Designing a minibinder for a reverse transcriptase zinc-binding domain-containing protein

This site posed a problem of mixed chemistry: a binder had to cover aromatic and aliphatic side chains on the target's helices while accommodating the lysines and arginines around them. The target was a reverse transcriptase zinc-binding domain-containing protein from Paniceae grasses, possibly just one domain of it. All structures and binding effects here were model predictions, and experiments might show otherwise.

Target sequence: MSRQWPCNPVCSLCNQEQETAAHLVLHCSFARQVWERMEEWTQQLVRLPENGIEIVDWWQKELVQLPKKTRKLKAAMMMYCAWNLLKERNRRVFEQKIKNPAEVMQEIKLEVDTRKLACGGPEFS

Starting binder: EEEEEEESEEELEKFFEEINKRFRKLKERLAKKYGGDAKIFQEIFEIFFKAFIRTVEKFNDDFGGMFIMLLDEFEDFVDGKKDAN

Computed backbone of the complex, before any changes:
């Protein structure tokens, strides 16, 4: 039976709310658990997104008034987290495979280590 | 080595041109292969691309390598995920 009466499907990460870009990346309960882990791991360099903020506004707000080196590091962390949330959504939708927030966080840590971010990588061990 | 990342405007514009080209092709492939299921990740990609451009324009920072890696992963998801890979 069809389940498409909201315009967007239910979010596959939380299974509770409509899937929008801002929901999936920032505000979903699953996403918030990953952002909380990012906040802890980065020693609050990356912060839990404000409720209701849009992605572009969040991106710009979080990156103002920072030294260049810090801004590049923070932007990289924010981008990797957002990207990995989208990868997990795609994994669930297209591959029927699931990772929990801790596993997604572990993927982010591995990508950060492997990519050797331009800012020299975080010192968050 | 901290001061070597100041990109010229010409290099940034050439970079954006290449990114737009790749994104346009990616968007076509996403729509063809996944239809409506691709809508959200096209939308998120567009949002981050705009955010990236604004950040480069505002701060003259080079985030290009990071964004290229994301494009590569998206393209691999769409193009390189032919059962054999």
């Amino acid at each position: 039976m069809s389940r498409q009466w909201p315009c967007n499907p239910v979010c596959s990460l939380c299974n509770q709310e409509q899937e929008t870009a801002a929901h999936l990346v920032l505000h979903c309960s699953f996403a918030r658990q990953v952002w909380e882990r990012m906040e802890e791991w980065t020693q609050q360099l990356v912060r839990l997104p404000e409720n209701g903020i849009e992605i572009v506004d969040w991106w710009q707000k979080e990156l103002v008034q920072l030294p260049k080196k810090t801004r590049k590091l923070k932007a990289a962390m924010m981008m990797y987290c957002a990207w990995n949330l989208l990868k997990e959504r795609n994994r669930r939708v297209f591959e029927q495979k699931i990772k929990n927030p801790a596993e997604v966080m572990q993927e982010i840590k591995l990508e950060v280590d492997t990519r050797k971010l331009a800012c020299g990588g975080p010192e968050f061990s | 080595e901290e001061e070597e990342e100041e990109e010229s405007e010409e290099e940034l514009e050439k970079f954006f041109e290449e990114i737009n080209k790749r994104f346009r092709k990616l968007k076509e492939r996403l729509a063809k292969k996944y239809g409506g299921d691709a809508k959200i990740f096209q939308e998120i990609f567009e949002i981050f691309f705009k955010a990236f451009i604004r950040t480069v324009e505002k701060f003259n920072d080079d985030f290009g390598g990071m964004f290229i890696m994301l494009l590569d992963e998206f393209e691999d998801f769409v193009d390189g995920k032919k059962d054999a890979n």

The 85-residue binder met the target mainly through its second and third helices and the loop between them. Each trial altered the best design so far, called the template.

1. A change was made to the binder: Lys81 to Phe. The predicted outcome for binding was essentially neutral. This residue, in the binder's tail, had no steady contact as lysine. The new ring lay against target Asn90 and Phe94, but that brought no evident benefit, and the template stayed.

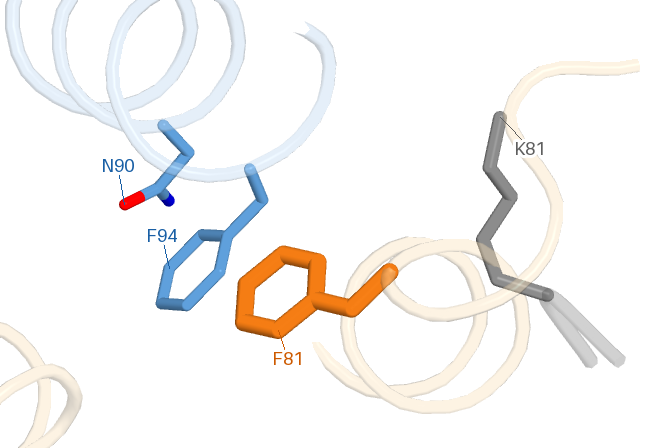
Lys81 to Phe near target Asn90 and Phe94, with the old side chain gray, the new one orange and target residues blue. These views use one predicted model apiece and draw its polar contacts as dashes; the description keeps to bonds found in a majority of the models.

2. When Lys58 to Glu and Glu73 to Met were introduced, the predicted verdict was improvement. Binder Glu73, in helix 3, had hydrogen-bonded to target Trp83 and paired with target Lys87 and Arg115, but sat near the like-charged target Glu111. Methionine kept only the packing on Trp83, perhaps sparing the cost of burying a charge. Binder position 58 only grazed the target before and after. Neither change could take sole credit, and both entered the template.

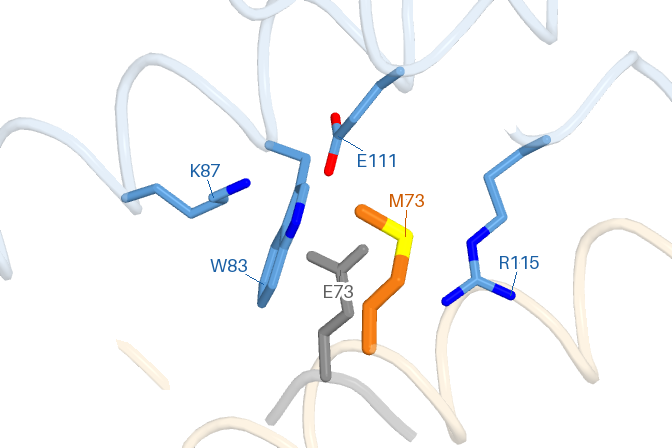
Glu73 to Met, with target Trp83, Lys87, Glu111 and Arg115.

3. Against the template, Thr55 to Leu lost heavily on predicted binding. Binder Thr55, in helix 2, had hydrogen-bonded to target Trp59. Leucine gave up that bond and packed against target Trp59 and Leu63, where its bulky, forked end may have fitted poorly. It was discarded.

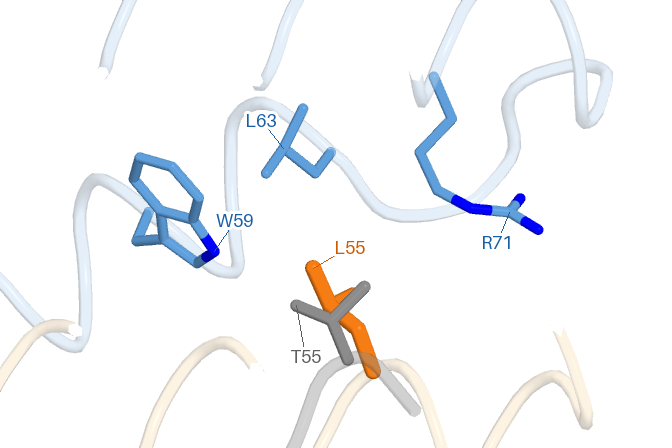
Thr55 to Leu, with target Trp59, Leu63 and Arg71.

4. The model suggested that Ala51 to Lys greatly hindered recognition of the target. The alanine, in binder helix 2, had rested against target Trp59. With lysine, the binder could not be placed reliably, so no new contacts could be read. A long, charged chain plausibly lacked room here, and alanine stayed.

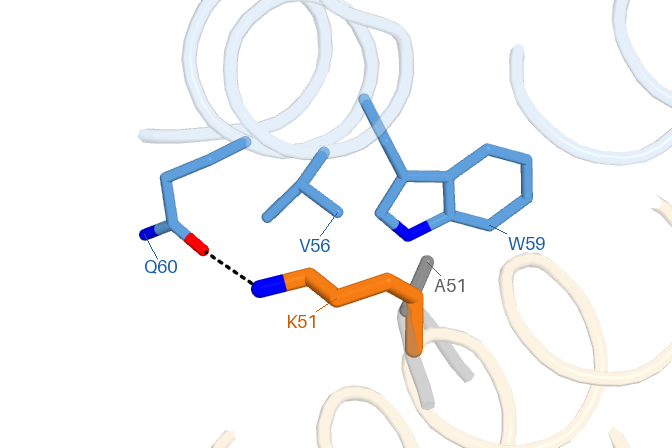
Ala51 to Lys, with target Val56, Trp59 and Gln60.

5. What Ala51 to Gln and Asp62 to Tyr did, basically, was reduce predicted binding sharply. The glutamine pressed on target Val56 and Trp59. The binder's loop aspartate had only brushed target Lys68 and Lys72, whereas tyrosine reached target Ala76, and the whole binder shifted. Crowding at position 51 was again plausible, though either change could have been responsible. Neither was kept.

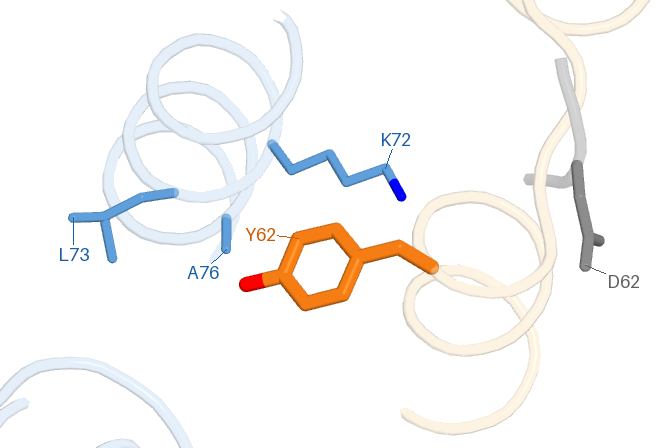
Asp62 to Tyr, with target Lys72, Leu73 and Ala76.

6. Another change was made to the binder: Asp61 to Glu. The predicted outcome was little difference in binding. Both acids, in the connecting loop, lay against target Lys68 and formed a salt bridge with target Arg71, which suggested that the exact length mattered little. The template kept aspartate.

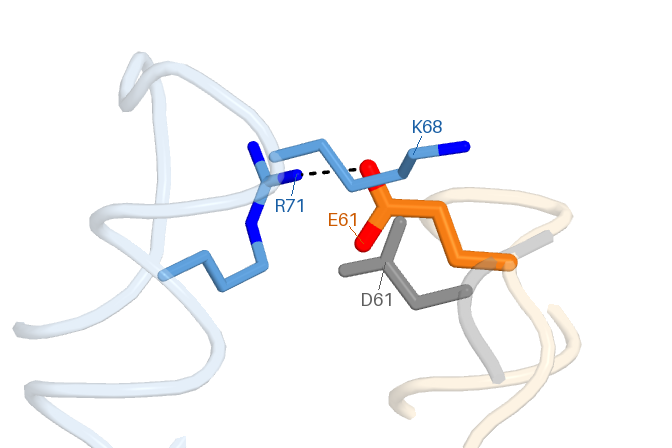
Asp61 to Glu, with target Lys68 and Arg71.

7. With Phe77 to Leu introduced, the predicted verdict for binding was improvement. The phenylalanine, in binder helix 3, had packed against target Trp83 and Asn90, which leucine only skimmed. The lighter contact did not itself explain the gain, though a smaller residue may have let the helix settle more comfortably. Leu77 joined the template.

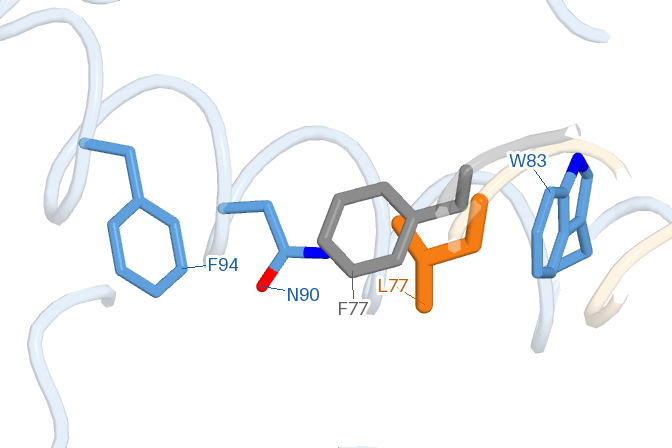
Phe77 to Leu, with target Trp83, Asn90 and Phe94.

8. Against the template, Gly65 to Glu with Lys81 to Phe lost on predicted binding. Neither original residue had touched the target steadily. The glutamate, in binder helix 3, paired with target Lys72, and the phenylalanine met target Asn90, Phe94 and Glu95. These additions did not explain the decline. Phe81 had been neutral on an earlier template, casting some suspicion on Glu65, and both were dropped.

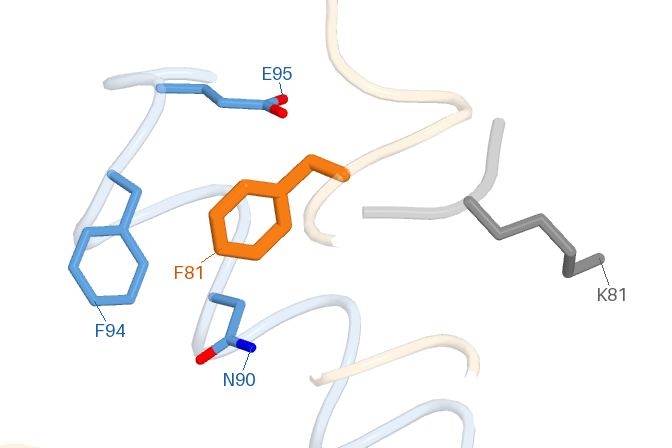
Lys81 to Phe, with target Asn90, Phe94 and Glu95.

9. The model suggested that Ala51 to Gly with Phe52 to Ile scarcely affected recognition. Glycine exchanged alanine's packing on target Val56 and Trp59 for a backbone hydrogen bond to Trp59. Next door in binder helix 2, isoleucine touched target Trp59 and Met79, as phenylalanine had. Smaller residues seemed tolerable here, but the template stood.

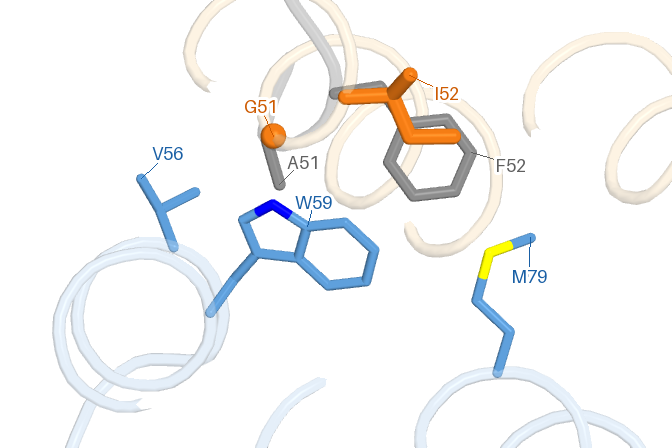
Phe52 to Ile and Ala51 to Gly, with target Val56, Trp59 and Met79.

10. What Thr55 to Leu and Glu58 to His did was cut predicted binding severely. Leucine again replaced the hydrogen bond to target Trp59 with packing. Histidine lost the glutamate's contact with target Gln60 and merely grazed target Val64. Given trial 3, leucine was the likelier cause, and neither was retained.

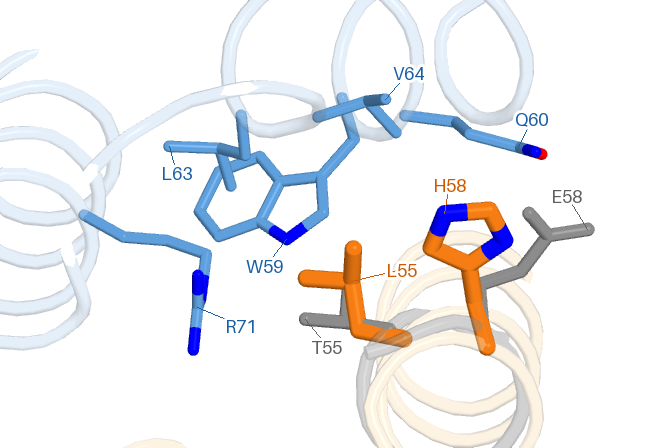
Thr55 to Leu and Glu58 to His, with target Trp59, Gln60, Leu63, Val64 and Arg71.

11. Two changes were made to the binder: Glu5 to Lys and Leu77 to Tyr. The predicted outcome for binding was a decline. Position 5 made no steady contact either way, while tyrosine packed against target Trp83, Lys87 and Asn90. As in trial 7, an aromatic ring seemed less suitable than leucine, although the distant charge reversal could have contributed. The template was unchanged.

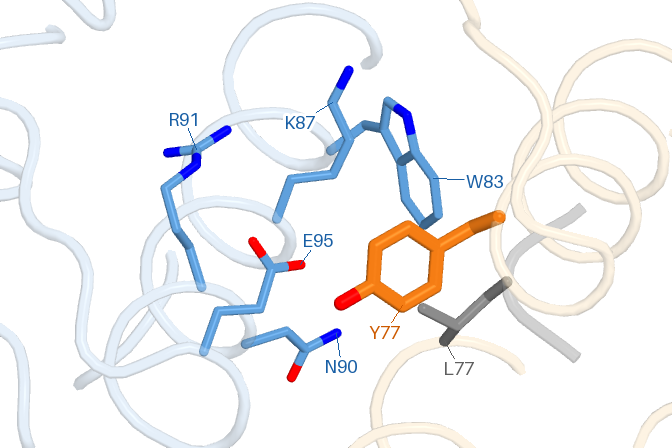
Leu77 to Tyr, with target Trp83, Lys87, Asn90, Arg91 and Glu95.

12. When Phe41 to Met and Ala51 to Gly were introduced, the predicted verdict was improvement. In binder helix 2, methionine kept the ring's contact with target Leu86 and traded target Asn90 for Phe94, a natural partner for a flexible, nonpolar chain. Glycine again allowed a backbone hydrogen bond to target Trp59, and the binder's loop gained one to target Lys68. Their separate contributions were unresolved, and both were carried forward.

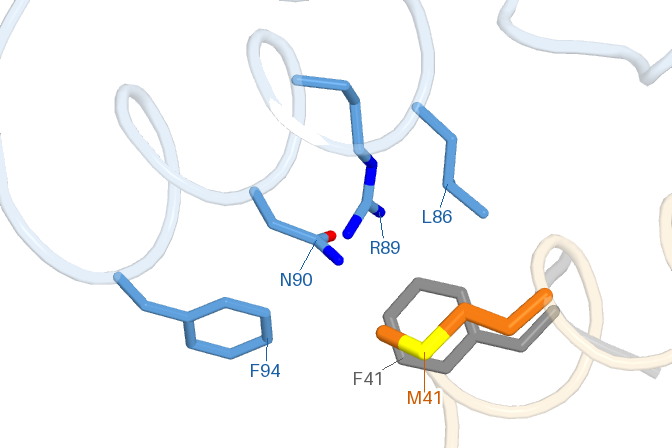
Phe41 to Met, with target Leu86, Arg89, Asn90 and Phe94.

13. Against the template, Asp61 to Ser with Leu77 to Ile lost by a wide margin on predicted binding. Binder Asp61 had by now formed salt bridges with both target Lys68 and Arg71, and serine kept neither. Isoleucine retained leucine's contact with target Trp83 and added target Leu86. The missing charge seemed the likelier explanation, and both changes were discarded.

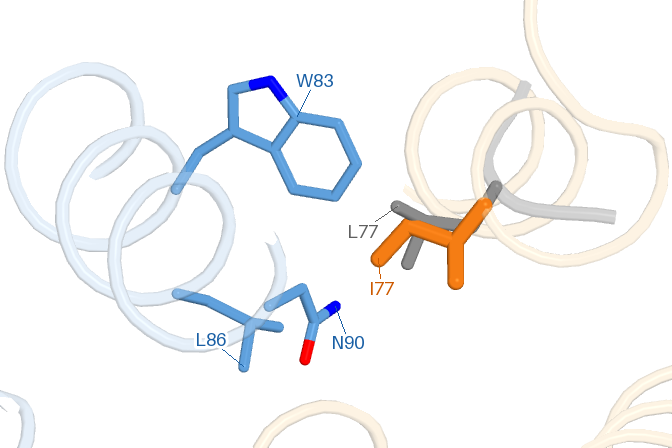
Leu77 to Ile, with target Trp83, Leu86 and Asn90.

14. The model suggested that Asp61 to Phe strongly hindered recognition. The ring lay against target Lys68 and Lys72 but could not replace the salt bridges to target Lys68 and Arg71. Together with trials 6 and 13, this pointed to a need for negative charge, and aspartate stayed.

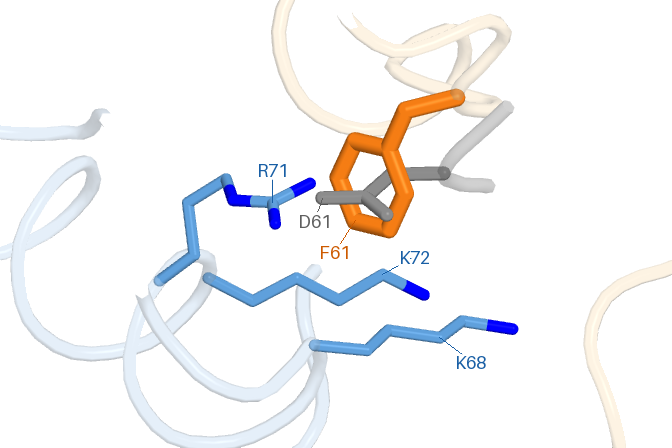
Asp61 to Phe, with target Lys68, Arg71 and Lys72.

15. What Thr55 to Met and Lys82 to Pro did was leave predicted binding about as it was. Methionine lost the hydrogen bond to target Trp59 but packed against target Trp59, Leu63 and Arg71. Binder position 82 had no steady contact either way. The bond thus seemed dispensable, with unbranched methionine perhaps fitting where leucine had not. The template was retained.

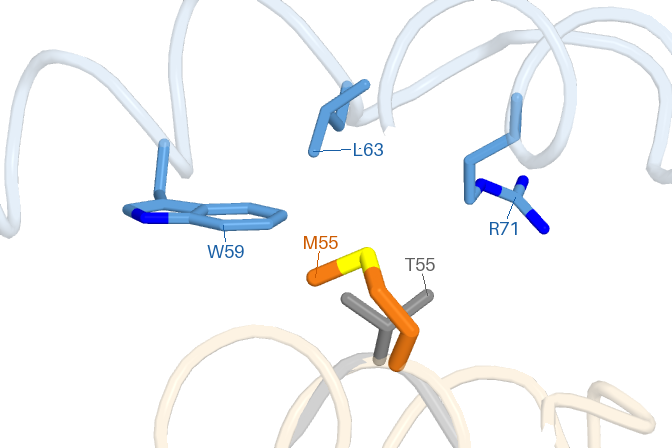
Thr55 to Met, with target Trp59, Leu63 and Arg71.

16. Two changes were made to the binder: Ile40 to Val and Leu71 to Phe. The predicted outcome for binding was roughly neutral. The isoleucine, in helix 2, had touched target Glu19, Thr20, Ala21 and Leu24, while valine reached only Glu19, suggesting that this edge was forgiving. Binder position 71 made no steady contact in either form. Neither change was adopted.

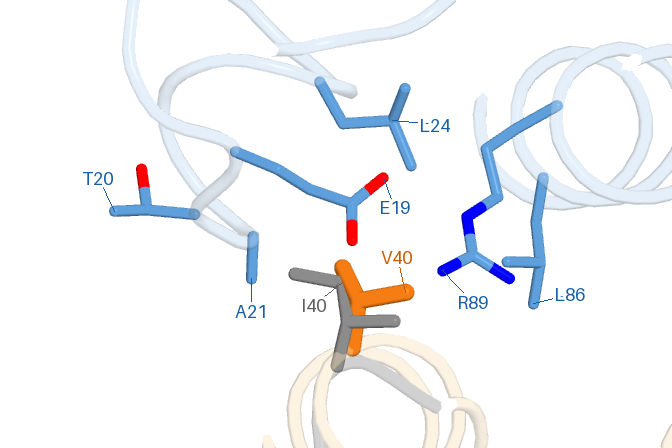
Ile40 to Val, with target Glu19, Thr20, Ala21, Leu24, Leu86 and Arg89.

The best design was the template from trial 12, carrying Phe41 to Met, Ala51 to Gly, Lys58 to Glu, Glu73 to Met and Phe77 to Leu. It was predicted to bind far better than the start, with a confidently modelled interface.

Final binder: EEEEEEESEEELEKFFEEINKRFRKLKERLAKKYGGDAKIMQEIFEIFFKGFIRTVEEFNDDFGGMFIMLLDMFEDLVDGKKDAN

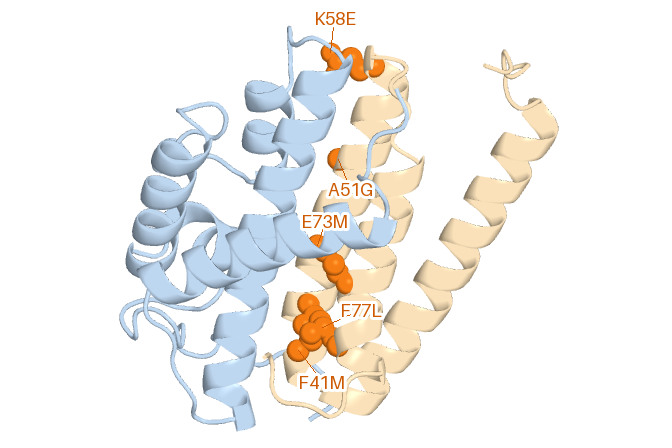
The final complex, with the target pale blue, the binder pale orange and side chains that differ from the start as orange spheres.

The predictions favored nonpolar cover for the target's hydrophobic surface. Binder Phe48 and Phe52 met target Trp59 and Met79; binder Met73, Phe74 and Leu77 surrounded target Trp83; and binder Met41 lay against target Leu86 and Phe94. Facing target Trp59, they favored glycine or alanine at binder position 51 and threonine at 55, where methionine was tolerated. Beside target Lys68 and Arg71, they favored an acid at binder position 61. They argued against long side chains at binder position 51, leucine at 55, an uncharged residue at 61 and aromatic rings at 77, and gave no reason to add contacts for their own sake.